Antibody variants against a DUF503 domain-containing protein

Target, a DUF503 domain-containing protein from Actinomycetota: MFTGILELDLLLGDVHSLKEKRTVVRPIVSEVRRRFEVAVAEVGHLQLHRRSLIGVAVVAPDAAHCRRVLDACERWVVARPEIEVLSAHQRLVGDDDEFEAPDVGDDEPSFAQPRQRPGEEDQP

Starting Fv, numbered sequentially along each chain: VH: QVQLVQSGAEVKKPGASVKVSCKAFGYTFTDNLIHWVRQAPGQGLEWVGWINPDSGVTNYAQKFQGRVTMTRDTSISTAYMELSRLRSDDTAVYYCARYDYLYNNFDIWGQGTMVTVSS VL: DIQMTQSPSSVSASVGDRVTIACRASESHRDELNWYQQRPGKAPQLLIYAASTLQSGVPSRFSGSGSGTDFTLTINSLQPEDFATYYCQQIHNLIATFGGGTKLEIK

Modelled complex:
Amino acid sequence: MFTGILELDLLLGDVHSLKEKRTVVRPIVSEVRRRFEVAVAEVGHLQLHRRSLIGVAVVAPDAAHCRRVLDACERWVVARPEIEVLSAHQRLVGDDDEFEAPDVGDDEPSFAQPRQRPGEEDQP
Amino acid sequence: QVQLVQSGAEVKKPGASVKVSCKAFGYTFTDNLIHWVRQAPGQGLEWVGWINPDSGVTNYAQKFQGRVTMTRDTSISTAYMELSRLRSDDTAVYYCARYDYLYNNFDIWGQGTMVTVSS
Amino acid sequence: DIQMTQSPSSVSASVGDRVTIACRASESHRDELNWYQQRPGKAPQLLIYAASTLQSGVPSRFSGSGSGTDFTLTINSLQPEDFATYYCQQIHNLIATFGGGTKLEIK
């Protein structure tokens, strides 16, 4: 059995309150859950208006399936106009593996892309 | 049953614009990106860009930036690509293709639209 | 950007022959290479994805292999309908890059 974990660090555009943030983040979380049948929630930056850390988890009989599903989640989120993905980090936990903490410095974006919309020059 | 059906062939003069349509059938139109790819006669495939039909957000290849506009009408499940200031080297078949997020490929293609640019 | 190099650019073969087509990517990305078949006058069709997985309905005489930057498409026992142009492709950061194509002609 494999468990796949994805963490997405998001920058939110034009958000000025935690209430407004929820109107941006909750639909993203709901759609990722629905489209890819994964566990997903906001897990960090909870008090920041313009940041959100989204955690995704999937279990499957093999590593390739986990990787495919997590990559699909990441690709879908990258295509959202209301956010920018600042970084993405994936890891896999196998059958006999102990729980693995995220590696510091491994967090290079897999699908982070420049936006095509003019004027999106937000901080990293 | 899933298919993409494109508009018919166009003949244009240099300097004009052309707008090609791509209508989706058999799936939820807003669920997948639509990519546009062109093929000049006897040449290979060239990526033009994509549109997210849900949001209307686009991403264009640098070569086409400033001349291409991609839009959609979700009420009729149709994507559009407009290319302006046409040149003779824009003569090509233009394809739309559905992007599959899960498998990272183009699983369904439109039949293609021939655009001929000639004096 | 990923650059895709495909070889040969054309090949002549007979029905029943075995043909191998090569594709090289400029960068290594998760073995997510796709192959498309384009018959004359038709749109491309997805043939193979994830380097080696056959699309539904594709005959078993087609196979894909490779990893990293080097990939191959093999057609065993060519049939008349296999005479077409074949393109490799990767999609990275939602940007698609195609190889130059390999035209397979009947001898």
């Amino acid at each position: 059995m494999f468990t796949g974990i994805l963490e997405l660090d998001l920058l939110l555009g034009d958000v000025h309150s935690l209430k407004e943030k929820r109107t941006v983040v909750r639909p993203i979380v709901s759609e990722v859950r629905r489209r890819f049948e994964v566990a997903v929630a906001e897990v960090g930056h909870l008090q920041l208006h313009r940041r959100s850390l989204i955690g995704v988890a999937v279990v499957a009989p093999d590593a390739a399936h986990c990787r495919r599903v997590l990559d699909a989640c990441e690709r879908w989120v990258v295509a959202r106009p209301e956010i920018e993905v600042l970084s993405a980090h994936q890891r896999l936990v196998g059958d006999d593996d102990e729980f693995e903490a995220p590696d510091v410095g491994d967090d290079e974006p897999s699908f982070a892309q420049p936006r095509q919309r003019p004027g999106e020059e937000d901080q990293p | 049953q899933v298919q993409l059906v494109q508009s018919g062939a166009e003949v244009k003069k240099p300097g004009a614009s052309v707008k090609v349509s791509c209508k989706a059938f058999g799936y939820t139109f807003t669920d997948n990106l639509i990519h546009w790819v062109r093929q000049a006669p006897g040449q290979g495939l060239e990526w033009v860009g994509w549109i997210n039909p849900d949001s209307g957000v686009t991403n264009y290849a640098q070569k086409f930036q400033g001349r291409v506009t991609m839009t959609r009408d979700t009420s009729i499940s149709t994507a559009y690509m407009e290319l302006s200031r046409l040149r003779s080297d824009d003569t090509a078949v233009y394809y739309c293709a559905r992007y599959d997020y899960l498998y990272n490929n183009f699983d369904i293609w439109g039949q293609g639209t021939m655009v001929t640019v000639s004096s | 950007d990923i650059q895709m190099t495909q070889s040969p650019s054309s090949v002549s073969a007979s029905v029943g022959d075995r043909v191998t087509i090569a594709c090289r990517a400029s960068e290594s990305h998760r073995d997510e290479l796709n192959w498309y078949q384009q018959r004359p006058g038709k749109a491309p069709q997805l043939l193979i994805y994830a380097a080696s997985t056959l699309q539904s309905g594709v005959p078993s005489r087609f196979s894909g292999s490779g990893s990293g930057t080097d990939f191959t498409l093999t057609i065993n026992s060519l049939q008349p309908e296999d005479f077409a142009t074949y393109y490799c492709q990767q999609i990275h950061n939602l940007i698609a890059t195609f190889g130059g194509g390999t035209k397979l002609e009947i001898k």

All structures and outcomes here are computed predictions, with no binding measured.

1. Q: VH V57 in CDR-H2 rests against target P81. What does the swap VH V57A do?

A: It is predicted to be beneficial, and this variant becomes the parent sequence. Alanine still touches target P81, while the pose shifts and VH W50 meets target A79. The smaller side chain may let the loop settle closer.

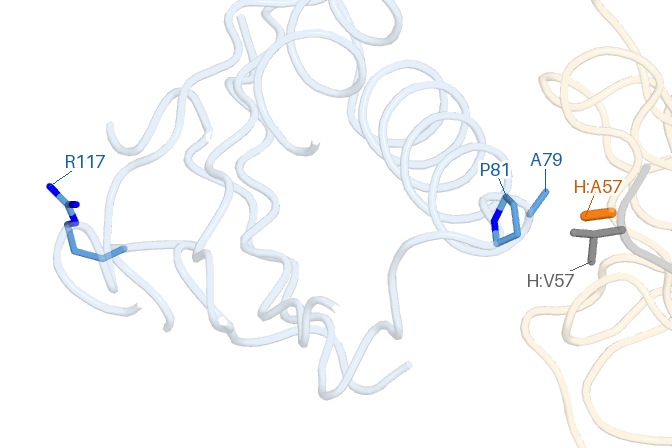
VH V57A with target A79, P81 and R117, showing the old side chain in gray, the new in orange and target residues in blue. These views use one predicted model apiece and draw its polar contacts as dashes; the description keeps to bonds found in a majority of the models.

2. Q: VH Y103 in CDR-H3 lies against target R68. How does VH Y103R fare?

A: It ranks lower, so the parent sequence stays. The arginine finds no stable target contact, probably because a ring suited to lying along target R68 gives way to a charge that repels it.

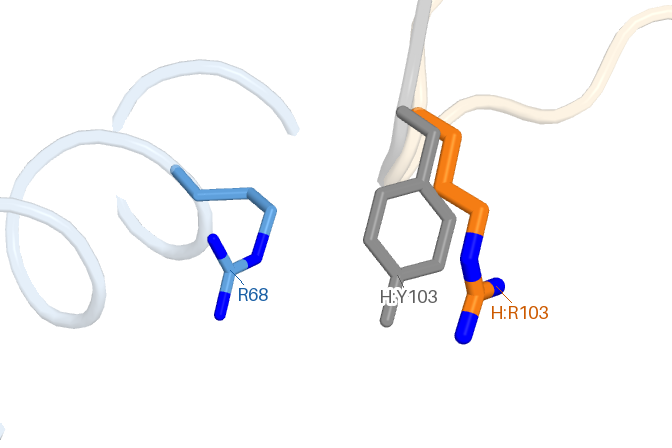
VH Y103R beside target R68.

3. Q: VH T30 makes a backbone hydrogen bond to target R35, VH Y103 touches target R68, and VL L94 covers target R75 and A79. What follows from VH T30I, VH Y103R and VL L94N together?

A: Predicted binding is greatly reduced, and the swaps are dropped. No reliable pose emerges, so new contacts cannot be read. VH Y103R is unfavorable alone, and a polar residue at VL 94 may add to the cost.

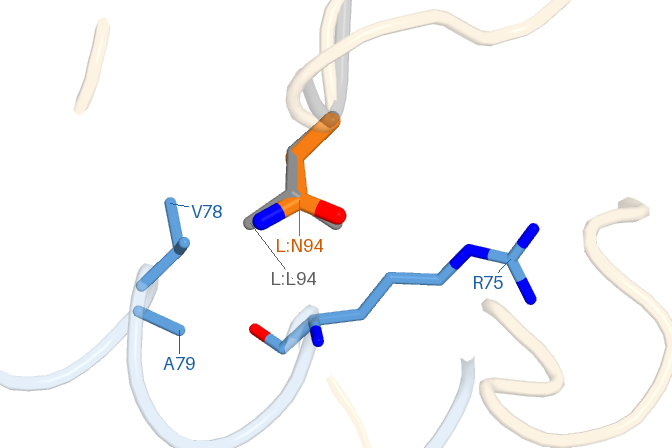
VL L94N overlaid on the parent pose, with target R75, V78 and A79.

4. Q: VH Y101 in CDR-H3 nestles among target F36, R75 and W76, with a backbone hydrogen bond to that arginine. What is the effect of VH Y101R?

A: The swap is predicted to be strongly deleterious and is not kept. The antibody cannot be placed with confidence. This site probably needs an aromatic ring, and a positive charge would sit poorly beside target R75.

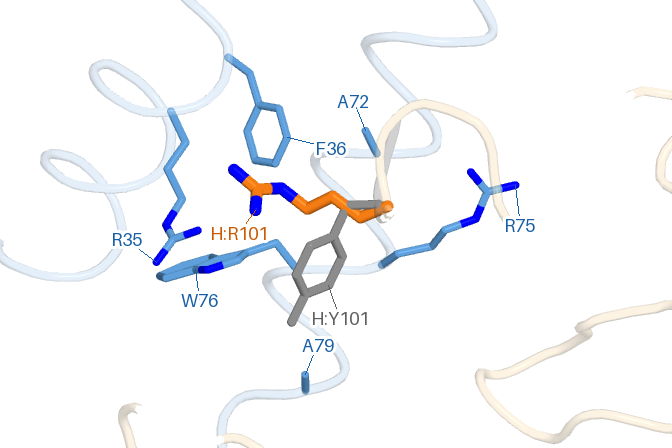
VH Y101R overlaid on the parent pose, with target F36, R75, W76 and neighbors.

5. Q: VH S55 touches target P81, VH Y101 sits among target F36, R75 and W76, and VH L102 meets target R68 and V69. Where does a variant with VH S55R, Y101N and L102W rank?

A: It ranks far lower, leaving the parent sequence in place. There is no dependable pose. Losing the VH 101 ring is a plausible cause, although the bulkier residues at VH 55 and 102 could also interfere.

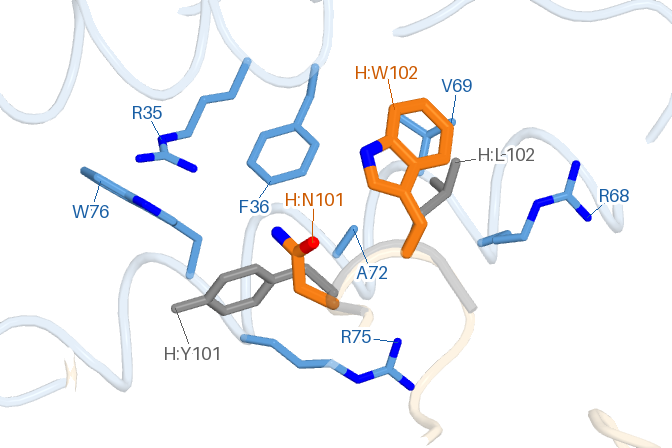
VH L102W and Y101N overlaid on the parent pose, with target F36, R68, V69, R75, W76 and neighbors.

6. Q: VH D54 forms a salt bridge with target R80, VH Y101 contacts target F36, R75 and W76, and VH Y103 leans on target R68. What happens with VH D54Y, Y101F and Y103I?

A: The set is expected to hurt and is left behind. VH Y54 trades the salt bridge for packing and a hydrogen bond with target E31, VH I103 has no lasting contact, and VH D31 loses its bridge to target R34. These losses seem likelier causes than VH F101, which keeps the ring's contacts and adds target A79.

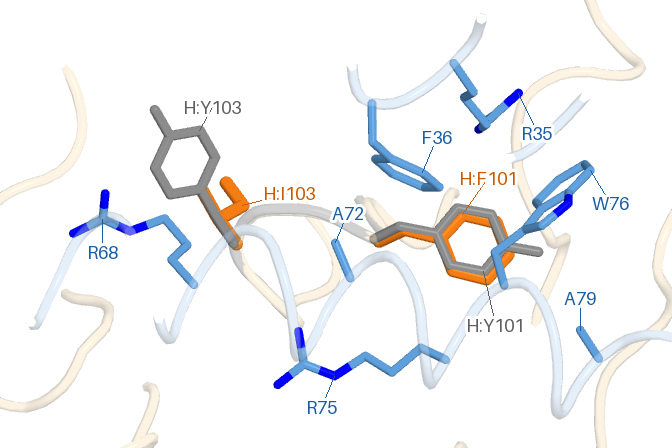
VH Y101F and Y103I with target F36, R68, R75, W76, A79 and neighbors.

7. Q: VH D31 in CDR-H1 pairs with target R34 and R35, VH Y99 grazes target R75, and VL E32 bridges to target R75 near the like-charged target D71. What do VH D31E, VH Y99F and VL E32D do?

A: Predicted binding is improved, making this the parent sequence. In a shifted pose, VH F99 packs against target R75 and VH N104 gains a hydrogen bond to it. VH E31 bridges only to target R34 but still touches R35, while VL D32 keeps the same charged neighbors. A closer fit around target R75 may explain the gain, though no swap is isolated.

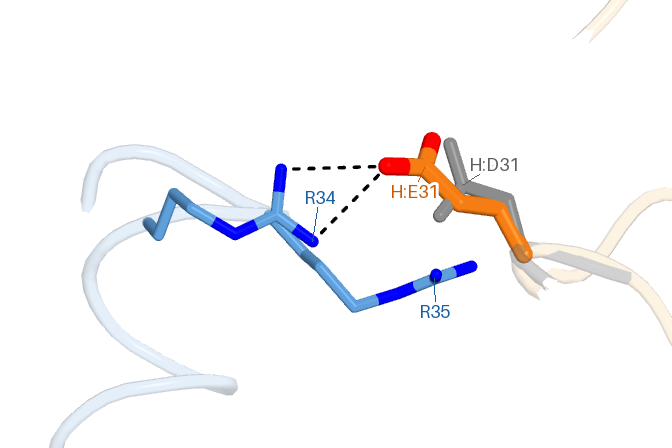
VH D31E with target R34 and R35.

8. Q: VH S55 contacts target P81, VH Y101 lies among target R35, F36, R75 and W76, and VL H92 has no regular target partner. How do VH S55G, VH Y101F and VL H92N compare?

A: This variant ranks higher and becomes the parent sequence. VH F101 exchanges contact with target R35 for A79, and VH G55 only brushes target P81. Target R75 loses its hydrogen bond with VH N104 and its salt bridge with VL D32. Phenylalanine may suit the largely nonpolar site, but the contacts do not clearly explain the gain, and any of the swaps could contribute.

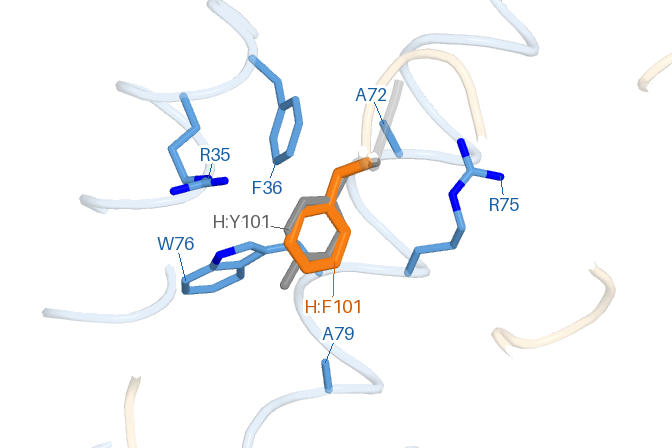
VH Y101F with target R35, F36, A72, R75, W76 and A79.

9. Q: VH F101 is surrounded by target F36, R75, W76 and A79. What comes of VH F101S?

A: It is expected to hurt badly, and phenylalanine stays. The antibody adopts a different pose, with the serine against target L48. A small polar side chain probably cannot replace the ring as an anchor.

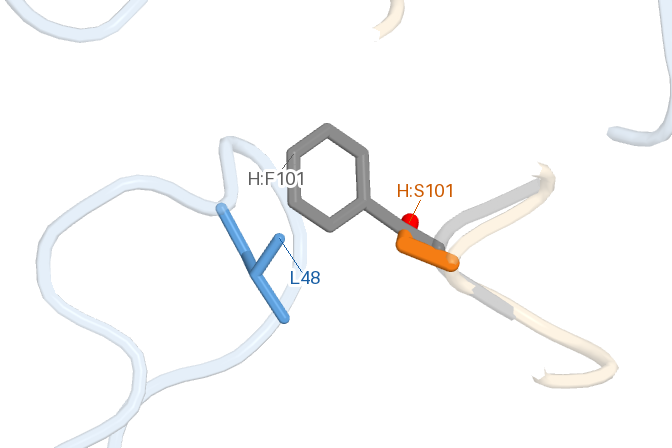
VH F101S with target L48, the parent antibody overlaid on the new pose.

10. Q: VH E31 bridges to target R34, VH G55 skims target P81, and VL L94 touches target R75 and A79. What results from VH E31D, VH G55A and VL L94V?

A: Predicted binding is reduced, so the parent sequence stands. VH D31 bridges to target R35 instead, VH A55 packs against target P81, and VL V94 no longer reaches target A79. Shorter reach at VH 31 or VL 94 may be responsible, but the effects cannot be separated.

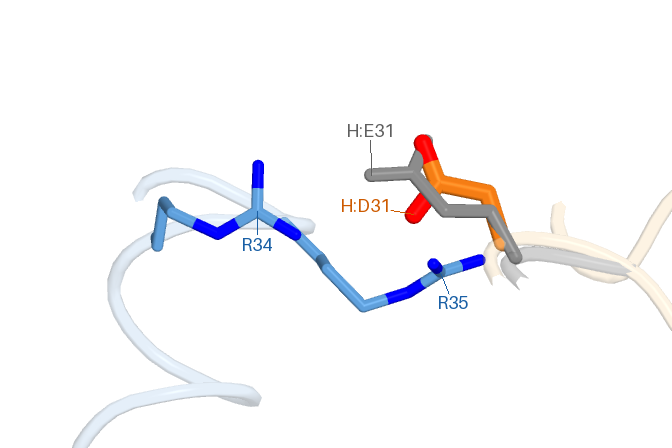
VH E31D with target R34 and R35.

11. Q: VL R30 in CDR-L1 lies against target D71 and forms a salt bridge with it. What does VL R30T change?

A: The swap is predicted to be neutral and is not carried forward. Threonine makes no persistent contact, but target R68 gains a backbone hydrogen bond from VH L102 and a salt bridge from VL D32. These may offset the lost pairing.

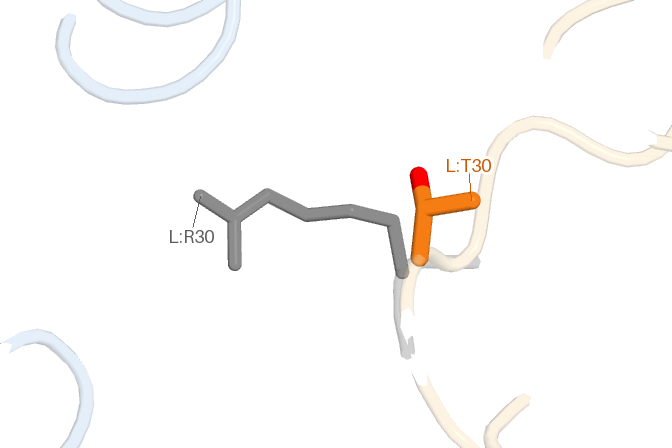
VL R30T, the parent antibody overlaid on the new pose, with no target residue near enough to draw.

12. Q: VH N104 in CDR-H3 rests on target R75. How does VH N104D rank?

A: It ranks lower, and asparagine is retained. The pose shifts, the aspartate adds a salt bridge to target R75, and VL D32 pairs with target R68. These contacts do not explain the drop; stripping water from the new charge may cost more than the pairing returns.

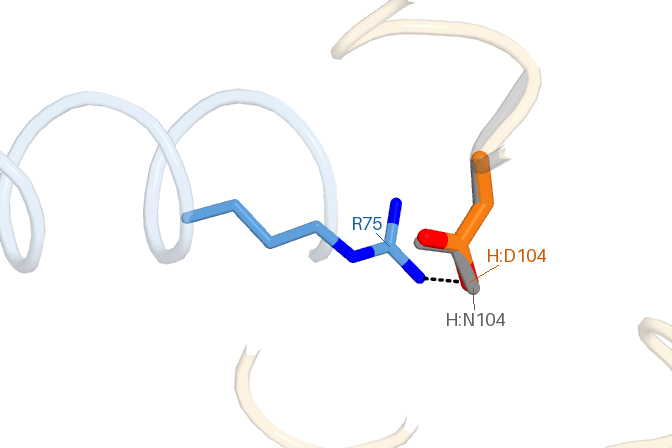
VH N104D with target R75, the parent antibody overlaid on the new pose.

13. Q: VH N52 hydrogen-bonds to the backbone of target A79, while VH F99 presses on target R75 and VL D32 grazes it. What is predicted for VH N52D, VH F99L and VL D32K?

A: The combination is predicted to be highly deleterious and is discarded. In a shifted pose, VH D52 bridges to target R80 instead, VH L99 and VL K32 lack stable contacts, and VH F101 loses target A79. New bridges from VL R30 to target E74 and VL D31 to target R75 apparently cannot make up for the lost packing and backbone bond.

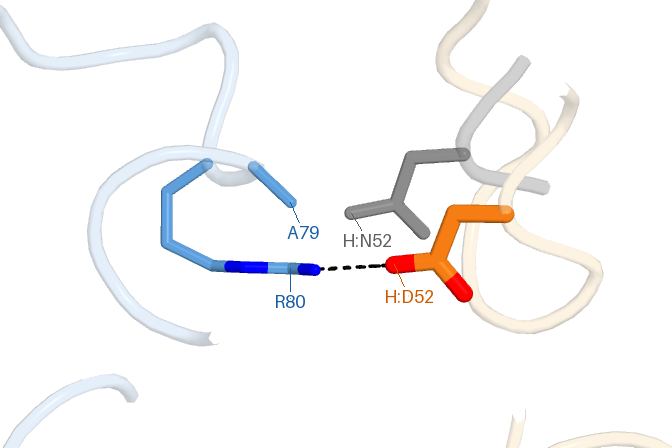
VH N52D with target A79 and R80.

14. Q: VH F99 contacts target R75, VL D32 brushes it, and VH L102 touches target R68 and V69. What about VH F99Y, VH L102Y and VL D32R?

A: The variant ranks lower than the parent sequence, which is kept. VH Y102 additionally reaches target A72, but VH Y99 only skims target R75 and VL R32 has no steady partner. VL R30 pairs with target E74, and VL D31 pairs with target R75 while nearing the like-charged target D71. Looser packing and added positive charge around target R75 are possible causes.

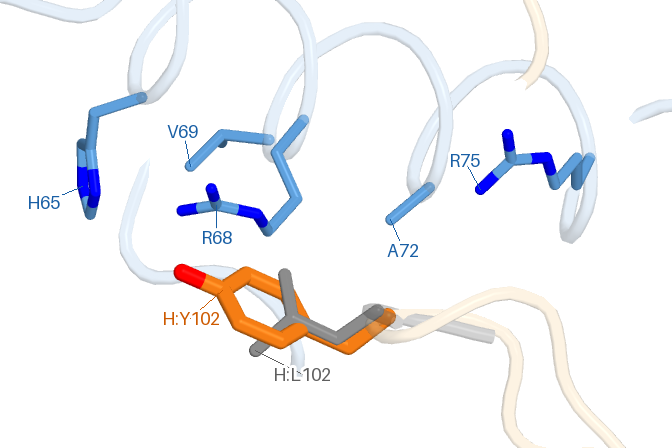
VH L102Y with target H65, R68, V69, A72 and R75.

15. Q: VH N104 touches target R75, VL R30 pairs with target D71, and VL L94 spans target R75 and A79. How do VH N104S, VL R30K and VL L94T fare?

A: Predicted binding is sharply reduced, and none is adopted. VL K30 preserves the salt bridge and VH L102 gains a backbone hydrogen bond to target R75. However, VH S104 hardly reaches that arginine and VL T94 loses target A79, suggesting that the smaller side chains leave the helix poorly covered.

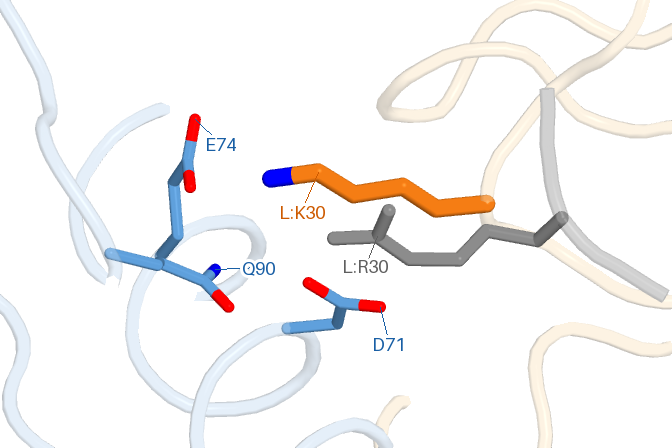
VL R30K with target D71, E74 and Q90.

The best design overall is variant 8, which carries VH D31E, S55G, V57A, Y99F and Y101F with VL E32D and H92N. It ranks far higher than the start, and its interface is predicted with confidence.

Its sequence: VH: QVQLVQSGAEVKKPGASVKVSCKAFGYTFTENLIHWVRQAPGQGLEWVGWINPDGGATNYAQKFQGRVTMTRDTSISTAYMELSRLRSDDTAVYYCARFDFLYNNFDIWGQGTMVTVSS VL: DIQMTQSPSSVSASVGDRVTIACRASESHRDDLNWYQQRPGKAPQLLIYAASTLQSGVPSRFSGSGSGTDFTLTINSLQPEDFATYYCQQINNLIATFGGGTKLEIK

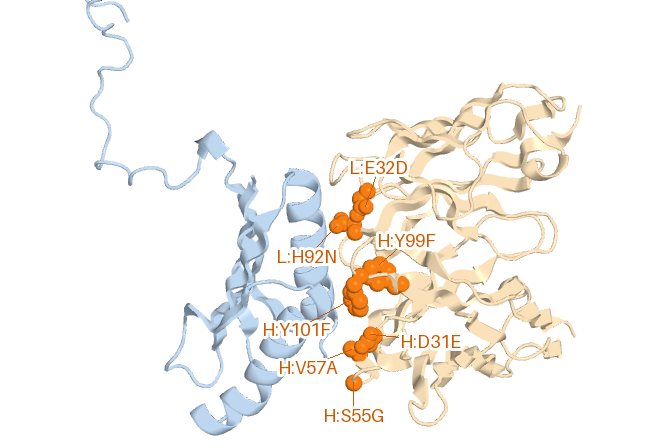
The final complex, with the target pale blue, the antibody pale orange and side chains that differ from the start as orange spheres.

Against this target, the predictions favor close packing along the helix bearing target R68, R75, W76 and A79. The centerpiece is an aromatic ring at VH 101, phenylalanine in the best design, beside target F36 and W76. VH F99, a neutral VH N104 and VL L94 surround target R75, with that leucine and VH W50 also covering target A79. VH L102 and Y103 lay hydrophobic and aromatic surfaces against target R68.

At the edges, the favored design has acidic VH E31 and D54 facing target R34 and R80, VH N52 bonding to the backbone of target A79, and small residues at VH 55 and 57 near target P81. The bridge from VL R30 to target D71 appears dispensable.

The predictions argue against arginine or small polar residues at VH 101, arginine at VH 103 and aspartate at VH 104. Smaller or polar residues at VL 94 and positive ones at VL 32 also look unfavorable, although they appear only alongside other swaps. Even on this arginine-rich surface, an added salt bridge does not guarantee better predicted binding.